# Nanobody loop changes against the UPF0235 protein MCMEM_0202

The surface this nanobody covered on its target, the UPF0235 protein MCMEM_0202 from Methanococcoides, was a patch of helices and neighbouring loops with a mix of charged, polar and hydrophobic residues. All structures, and all verdicts on whether a change helped or hurt binding, were computed rather than measured.

Target sequence: MSFENALKNKGDSTTIDLEVTPGAKKAIFPGGYNQWRQRIEIRLTSAAQKGKANDELITTLADFFGTSTSSVIIKAGSRSTKKTVEIYDLKYDEAVKTLGDLI

Starting nanobody: QVQLQESGGGLVQAGGSLRLSCTTSGRTKGLIAYSWFRQAPGEEREFVGAIGKVRGKTYYADSVKGRFTISRDNAKNTFYLQMNSLKTEDTAVYYCAAGLYAGRPREPSAYDYWGQGTQVTVSS

The predicted pose of the binder on its target:
């Protein structure tokens, strides 16, 4: 299982490479792992329009990992379905364990 | 499949306390969010509180903040609602719920499994 290829250890934070599906009927995270793209899948209910999907993405990840929304920063792909987020106050080993229980 | 069972409901005087329990069973490994909702006669089901699995982040309706506390005992597959300083307005059927996916913890649609409900009646 190579979902860990979507994660990078940044010490006190972790980055996650994501594939975002906007406009879904239900928000789902994690929605699975795309081995070819090496991205963890997330489905959001918001339309792909600027800002709405990104706000939902941040809220969804913060709720999932139990962090504040301010700890979740989109580092790349703000206008793309291929996004990288950095989650401060989330250690790599914690992220791997949490996601591994679900993927 | 996951099954939820509430217990601990009953009749209590205003100002009193009551603790509700929700026991989860079945394939519980994937559960990540746990919540309580309530419904008074003739009203819509309303959010009371939620707790996340990962770090125990809690969420409360404004009407219960400071009076109600949600907690979870992972070893017992049980989560709780401690209700203090009860008011007659808290009278309702209380439902526990659990969800497999993150997002929107205050919305009923976020939860995949529901208990059958337990009556809480607060008398003056």
């Amino acid at each position: 299982m190579s979902f860990e290829n979507a994660l990078k250890n940044k010490g006190d934070s972790t980055t996650i490479d994501l594939e975002v599906t906007p406009g879904a009927k239900k928000a789902i995270f994690p929605g699975g792992y795309n081995q070819w793209r090496q991205r963890i899948e997330i489905r959001l209910t918001s339309a792909a329009q600027k800002g709405k999907a990104n706000d939902e993405l941040i809220t969804t990840l913060a709720d999932f990992f139990g962090t504040s929304t301010s700890s979740v920063i989109i580092k790349a792909g703000s206008r793309s379905t291929k996004k990288t987020v950095e989650i401060y106050d989330l250690k790599y080993d914690e992220a791997v364990k949490t996601l591994g229980d679900l993927i | 499949q996951v099954q939820l069972q509430e217990s601990g409901g009953g009749l209590v005087q205003a100002g009193g306390s009551l603790r509700l329990s929700c026991t989860t069973s079945g394939r519980t490994k994937g559960l990540i969010a746990y919540s309580w909702f309530r419904q008074a006669p003739g009203e819509e089901r309303e959010f009371v509180g939620a707790i996340g699995k990962v770090r125990g982040k809690t969420y409360y309706a404004d009407s219960v903040k400071g009076r109600f506390t949600i907690s979870r005992d992972n070893a017992k597959n049980t989560f709780y609602l401690q209700m203090n300083s009860l008011k007659t307005e808290d009278t309702a059927v209380y439902y526990c719920a659990a969800g497999l996916y993150a997002g929107r913890p205050r919305e009923p649609s976020a939860y995949d499994y529901w208990g059958q409900g337990t009556q809480v009646t607060v008398s003056s």

Numbering runs sequentially along each chain, not by an antibody scheme. Each trial was built on and compared with the best design so far, called the template.

## Trial 1: Y101->I + P105->S

Relative to the template, Y101->I + P105->S weakened the predicted association with the target. Both changes lay in CDR3, the third binding loop, which gave up an aromatic ring and a rigid proline. Neither this variant nor the starting design could be placed reliably on the target, so contacts offered no explanation. The starting design remained the template.

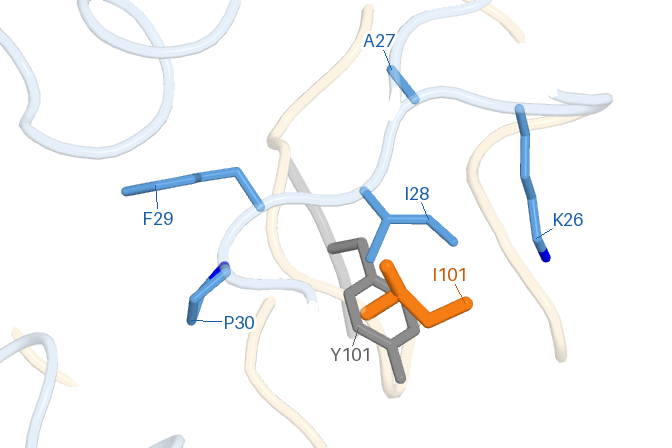
Y101->I beside target K26 to P30, with the old side chain gray, the new one orange and target residues blue. Only one of the repeated predictions is pictured each time, with dashes for its possible hydrogen bonds; the description keeps to bonds found in a majority of the models.

## Trial 2: R55->L + Y101->L + D112->I

Following R55->L + Y101->L + D112->I, the nanobody was predicted to bind more weakly. Aliphatic side chains replaced a positive charge in CDR2 and a tyrosine and a negative charge in CDR3. Again there was no dependable binding geometry to interpret, and the changes were dropped.

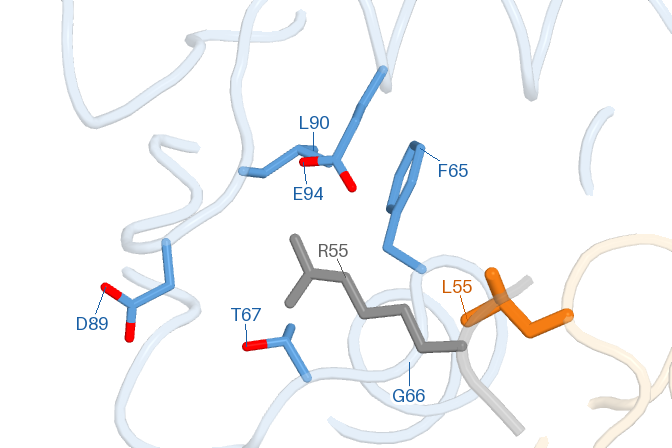
R55->L near target F65, G66, D89 and E94.

## Trial 3: G30->R + P105->L + S109->E

For the G30->R + P105->L + S109->E variant, the modelled interface bound far better, and this became the template. The nanobody now had a credible position on the target. In CDR1, R30 hydrogen-bonded to the backbone of target P30 and L102. In CDR3, L105 rested against target D63, while E109 made no lasting contact.

Arginine can reach backbone carbonyls that glycine cannot, and removing proline may have let CDR3 settle differently. The changes arrived together, though, so none could take the credit alone.

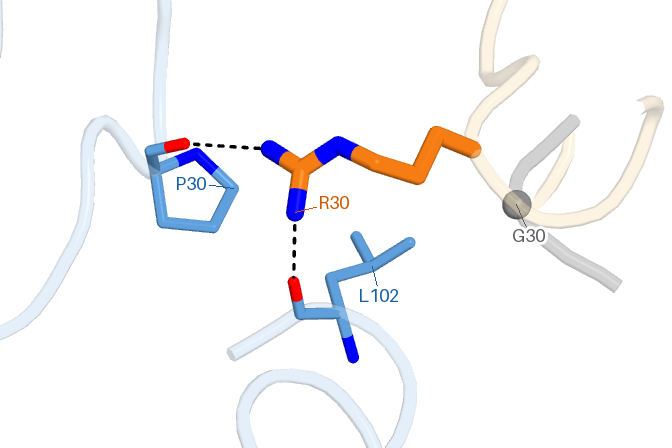
G30->R with target P30 and L102.

## Trial 4: Y101->L + D112->S

For Y101->L + D112->S, predicted binding was much lower, and the template stood. In CDR3, Y101 had lain against target A27 and hydrogen-bonded to E56 and T60. Leucine touched target K26, A27 and I28 but had no hydroxyl to offer. Binder D112 had formed a salt bridge with target K26, which neutral serine lost. The new packing apparently did not make up for the missing polar contacts.

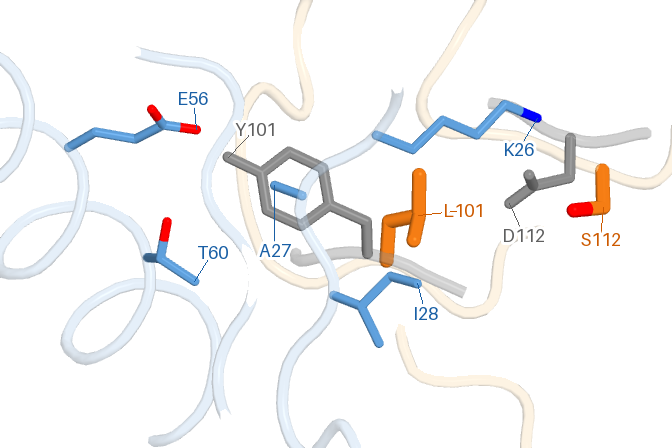
Y101->L + D112->S with target K26, A27, I28, E56 and T60.

## Trial 5: K53->E + R104->K + D112->R

Compared with the template, K53->E + R104->K + D112->R greatly weakened the computed association and was discarded. Binder K53 in CDR2 had lacked a steady partner, while in CDR3, R104 had hydrogen-bonded to target T45 and D112 had paired with target K26. The variant could not be placed with confidence. Repulsion between the new R112 and that lysine was plausible, but the other changes could also have contributed.

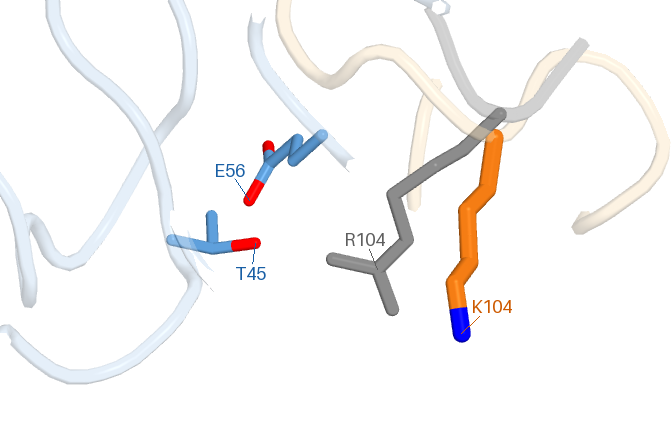
R104->K near target T45 and E56, with the variant laid onto the earlier design's pose.

## Trial 6: K29->M + R55->F

After K29->M + R55->F, the nanobody was expected to bind far more weakly, and neither change was kept. K29 in CDR1 had only grazed target D101 and L102. R55 in CDR2 had been much busier, lying against target F65 and G66, hydrogen-bonding to the backbone of F65 and D89, and forming a salt bridge with E94. The variant had no reliable binding geometry. Phenylalanine has neither a charge nor a side-chain donor, which made the loss of R55 the likelier cause.

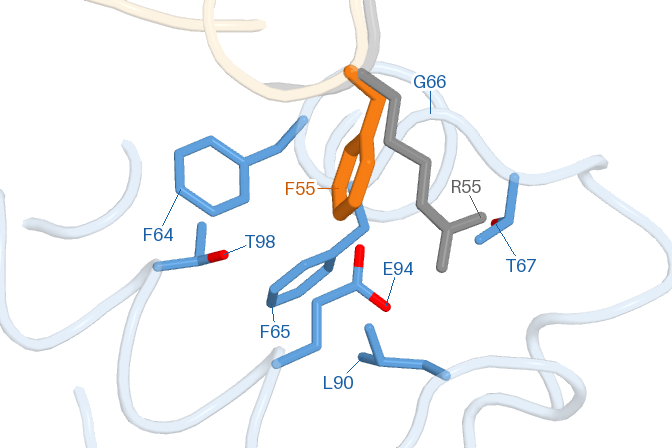
R55->F near target F65, G66 and E94, with the variant superimposed on the earlier design's pose.

## Trial 7: R30->V + Y101->N

The R30->V + Y101->N interface was predicted to bind worse, so the template stayed. Valine in CDR1 lost the arginine's hydrogen bonds to the backbone of target P30 and L102 and found no steady replacement. In CDR3, N101 traded the tyrosine's bonds to target E56 and T60 for one to the A27 backbone, and nestled against A27 and I28. The shorter side chains probably lacked the reach for their old partners.

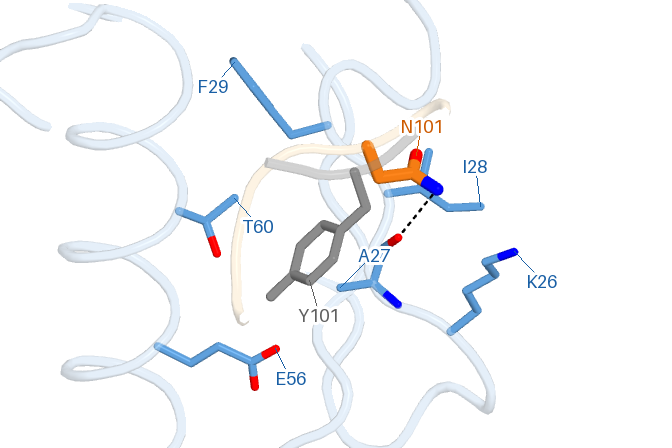
Y101->N with target A27, I28, E56 and T60.

## Trial 8: R55->K + R104->K

For R55->K + R104->K, computed binding was lower, and the pair was dropped. Both changes preserved charge and much of the contact pattern. Binder K104 still hydrogen-bonded to target T45. K55 kept the salt bridge to target E94 and the bond to the D89 backbone, and lay along F65, G66 and T67. Binder Y101 even gained contact with target I28.

What disappeared was position 55's hydrogen bond to the target F65 backbone. Charge alone thus seemed insufficient at one or both positions, perhaps because arginine's flat guanidinium group can span more acceptors than lysine's amine.

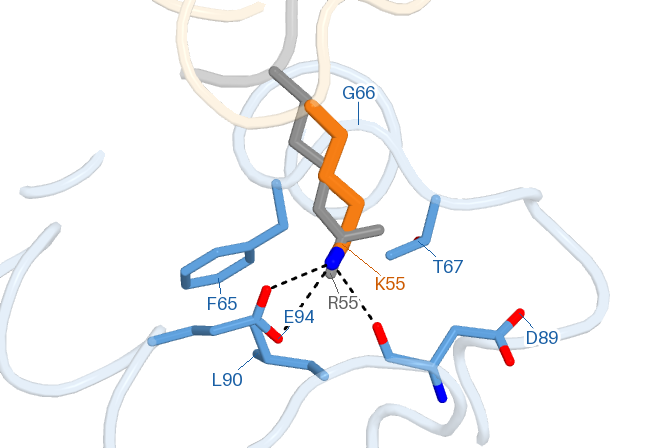
R55->K with target F65, G66, T67, D89 and E94.

## Trial 9: I32->V + K53->R

Relative to the template, I32->V + K53->R greatly strengthened the predicted association, and both changes were carried forward. In CDR2, R53 formed a salt bridge with target D101, where lysine had held nothing steadily. In CDR1, I32 had touched target F64, whereas the smaller valine touched L102.

The rest of the interface shifted too. Binder A102 gained a backbone-to-backbone hydrogen bond with target F29, Y101 moved its packing from target A27 to I28, and R55 let go of target F65. The new salt bridge and a better-seated CDR3 could explain the gain, although neither change was tested alone.

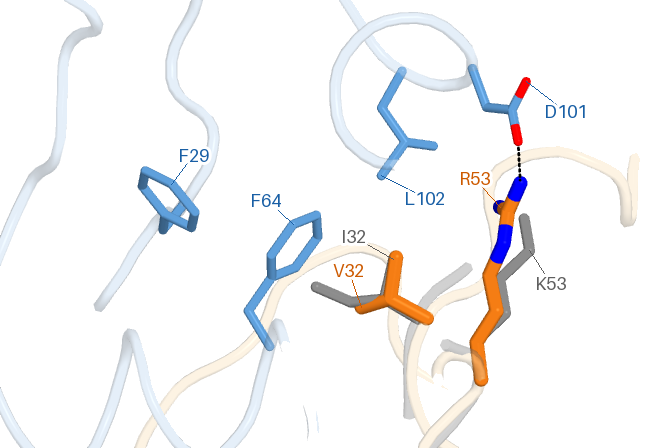
I32->V + K53->R with target F29, F64, D101 and L102.

## Trial 10: Y59->W + D112->S

Following Y59->W + D112->S, the modelled nanobody bound much more weakly, and the template was retained. In CDR2, tryptophan stayed against target D63 but lost the tyrosine's hydrogen bond to it. In CDR3, S112 merely brushed target K26, the aspartate's former salt-bridge partner. Elsewhere, binder R30 lost its hold on target L102 and R53 its bridge to D101. New CDR2 contacts with target F64, F65 and L102 apparently could not compensate.

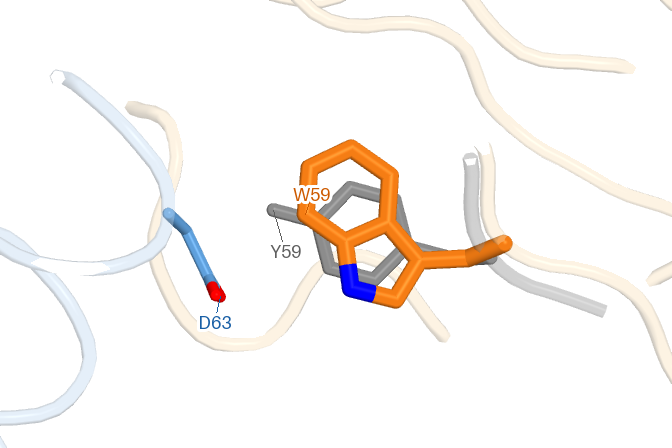
Y59->W with target D63.

## Trial 11: V32->W + G103->N

For the V32->W + G103->N variant, the interface was computed to bind far worse, and it was set aside. Binder W32 left valine's partner, target L102, to lie against D63 and F64 and hydrogen-bond to the F64 backbone. N103 in CDR3 leaned on target A27, which glycine had only skimmed. However, binder Y59 lost its packing against target D63, and A102 its backbone bond to target F29. The added bulk may have pushed neighbouring residues out of position.

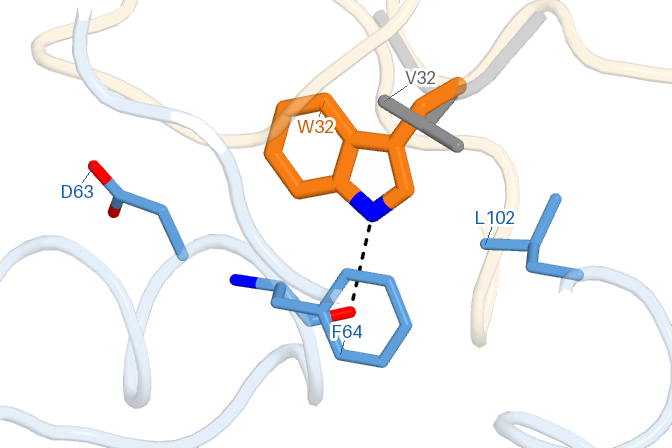
V32->W with target D63, F64 and L102.

## Trial 12: R55->H + A102->G + R104->A

With R55->H + A102->G + R104->A, expected binding was far lower, and nothing was kept. In the template, R55 had formed salt bridges with target D89 and E94, A102 had touched target F64, and R104 had hydrogen-bonded to target T45. The variant's position was uncertain, but each change plausibly removed something. Histidine is shorter and mostly neutral, glycine lacks alanine's methyl group, and alanine has no side-chain donor.

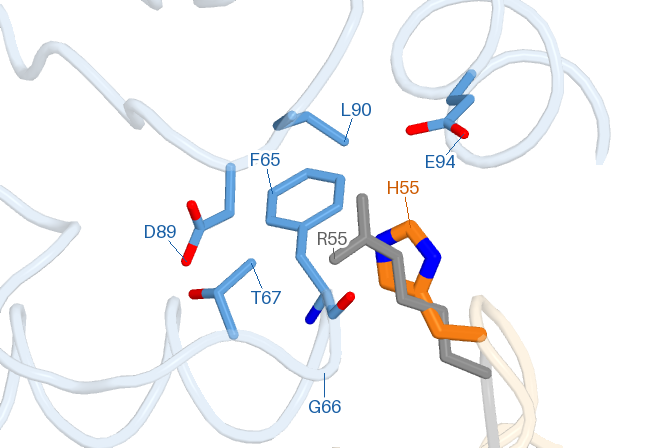
R55->H near target G66, D89 and E94.

## Trial 13: V54->S + E109->W

Against the template, V54->S + E109->W weakened the modelled association and was not adopted. In CDR2, serine still touched target F65, though with less hydrophobic surface than valine. In CDR3, E109 had grazed target K26, and tryptophan found no stable partner. Binder Y101 regained contacts with target A27, E56 and T60, but the R53 bridge to target D101 and the A102 bond to target F29 disappeared. Those losses may have outweighed the gains.

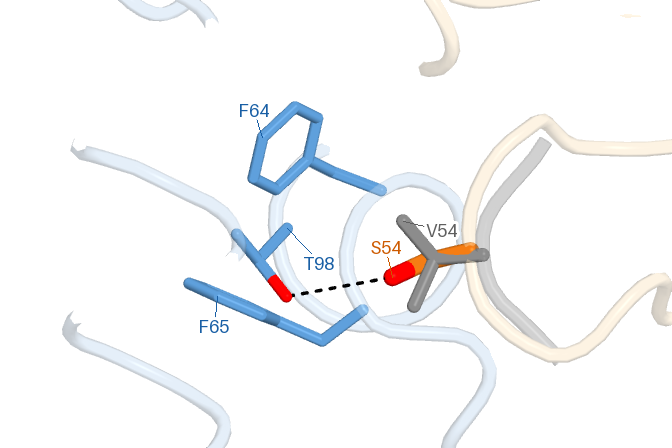
V54->S with target F64, F65 and T98.

## Trial 14: R30->S + R55->K + Y59->F

After R30->S + R55->K + Y59->F, the nanobody was predicted to bind far more weakly, leaving the template unchanged. Binder R30 had hydrogen-bonded to the target L102 backbone, R55 had paired with target D89 and E94, and Y59 had hydrogen-bonded to target D63. No trustworthy geometry emerged for the variant. Each change reduced reach or removed hydrogen-bond donors, so CDR1 and CDR2 may have loosened together.

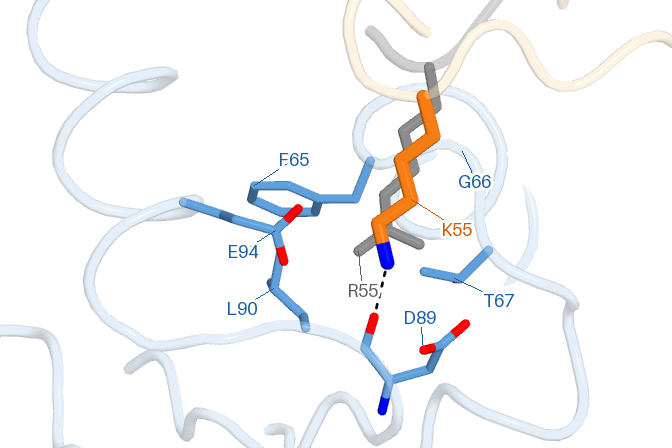
R55->K near target G66, D89 and E94.

## Trial 15: R53->I + E109->F

The R53->I + E109->F interface was expected to bind much worse, and the variant was dropped. Binder I53 touched target L102 but could not replace the arginine's salt bridge to D101. F109, like tryptophan before it, found no steady partner. Binder V54 and Y101 gained packing, but A102 lost its backbone bond to target F29. The result fitted a useful role for R53, although an exposed aromatic at 109 may have carried its own cost.

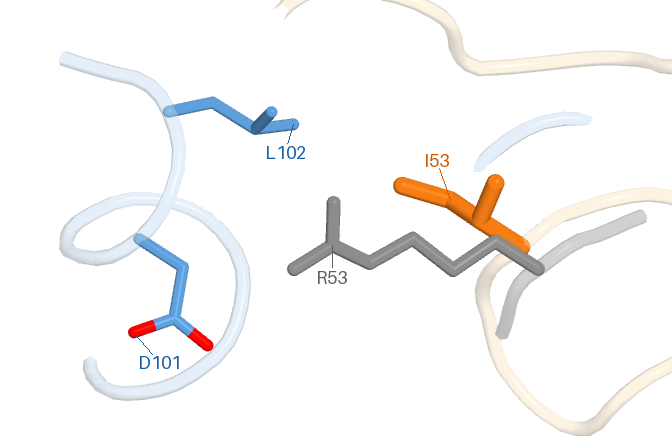
R53->I with target D101 and L102.

## Trial 16: A33->T + G56->N

For A33->T + G56->N, predicted binding was higher, and the variant became the template. Neither position 33 in CDR1 nor 56 in CDR2 made steady contact with the target before or after, so the contacts did not explain the gain. An effect on loop shape was possible, since they sat next to binder V32 and R55.

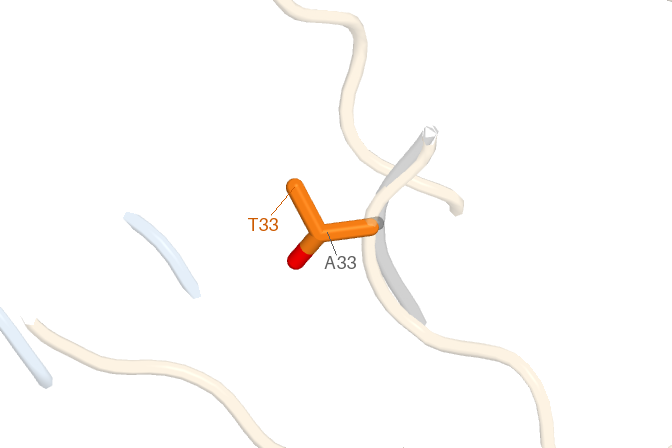
A33->T, with no target residue close enough to be drawn.

## Trial 17: V32->L + R55->S + K57->Y

Relative to the template, V32->L + R55->S + K57->Y sharply weakened the computed association and was discarded. In this template, V32 rested against target F64 and R55 bridged to target D89 and E94. K57, also in CDR2, lay against target G66 and hydrogen-bonded to the T67 backbone. The variant could not be positioned reliably. Serine could not have kept the salt bridges, a likely contributor, though leucine's bulk and the lost lysine may also have mattered.

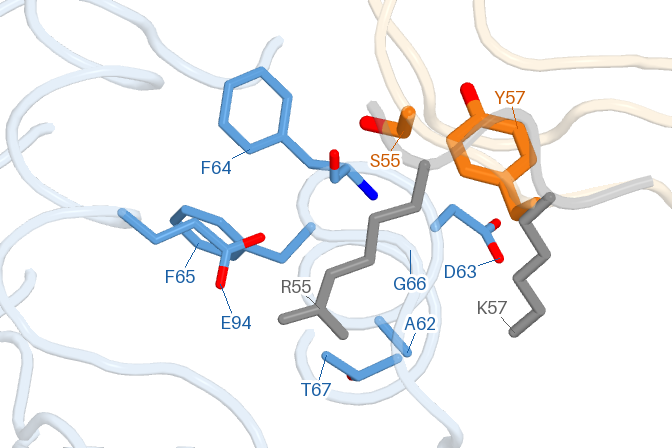
R55->S + K57->Y near target F65, G66, T67 and E94, with the variant laid onto the earlier design's pose.

## The final design and what this target wants

The best design came from trial 16 and carried G30->R + I32->V + A33->T + K53->R + G56->N + P105->L + S109->E. It was predicted to bind far better than the start, with a confidently modelled interface.

Final sequence: QVQLQESGGGLVQAGGSLRLSCTTSGRTKRLVTYSWFRQAPGEEREFVGAIGRVRNKTYYADSVKGRFTISRDNAKNTFYLQMNSLKTEDTAVYYCAAGLYAGRLREPEAYDYWGQGTQVTVSS

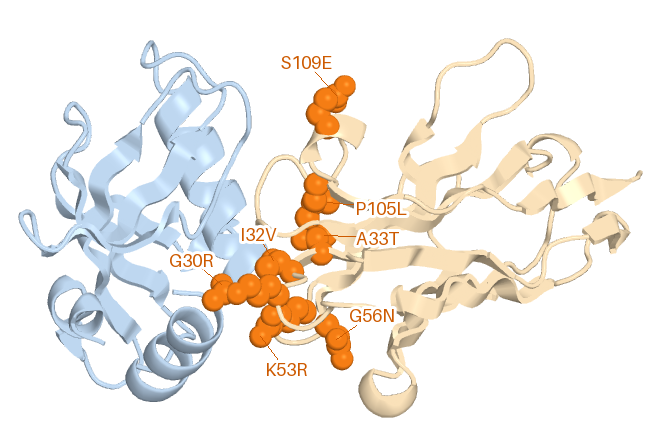
The whole final complex, with the target pale blue, the binder pale orange and side chains that differ from the start as orange spheres.

The predictions favored arginines facing the target's acids and exposed backbone. Binder R53 paired with target D101, R55 with D89 and E94, and R104 with E56. R104 also hydrogen-bonded to target T45 and S46, and R30 to the target L102 backbone. Binder D112 supplied the opposite charge for target K26, Y59 a hydroxyl for target D63, and K57 a donor for the target T67 backbone.

Around the hydrophobic residues, the predictions favored mostly compact side chains: binder V32 and A102 on target F64, and V54 on target F65 and T98. The A102 backbone bonded to target F29, with the aromatic Y101 over target I28 and F29 and L105 against target D63. Binder T33 and N56 were favored as a pair without any steady contact.

The predictions argued against replacing binder R55, even with lysine, and against losing Y101, the D112 charge or the Y59 hydroxyl. They also disfavored variants with extra bulk at 32 and 103 or an aromatic at 109. Every trial combined changes, so these preferences remain inferences, best supported where they recurred, as at binder positions 55, 101 and 112.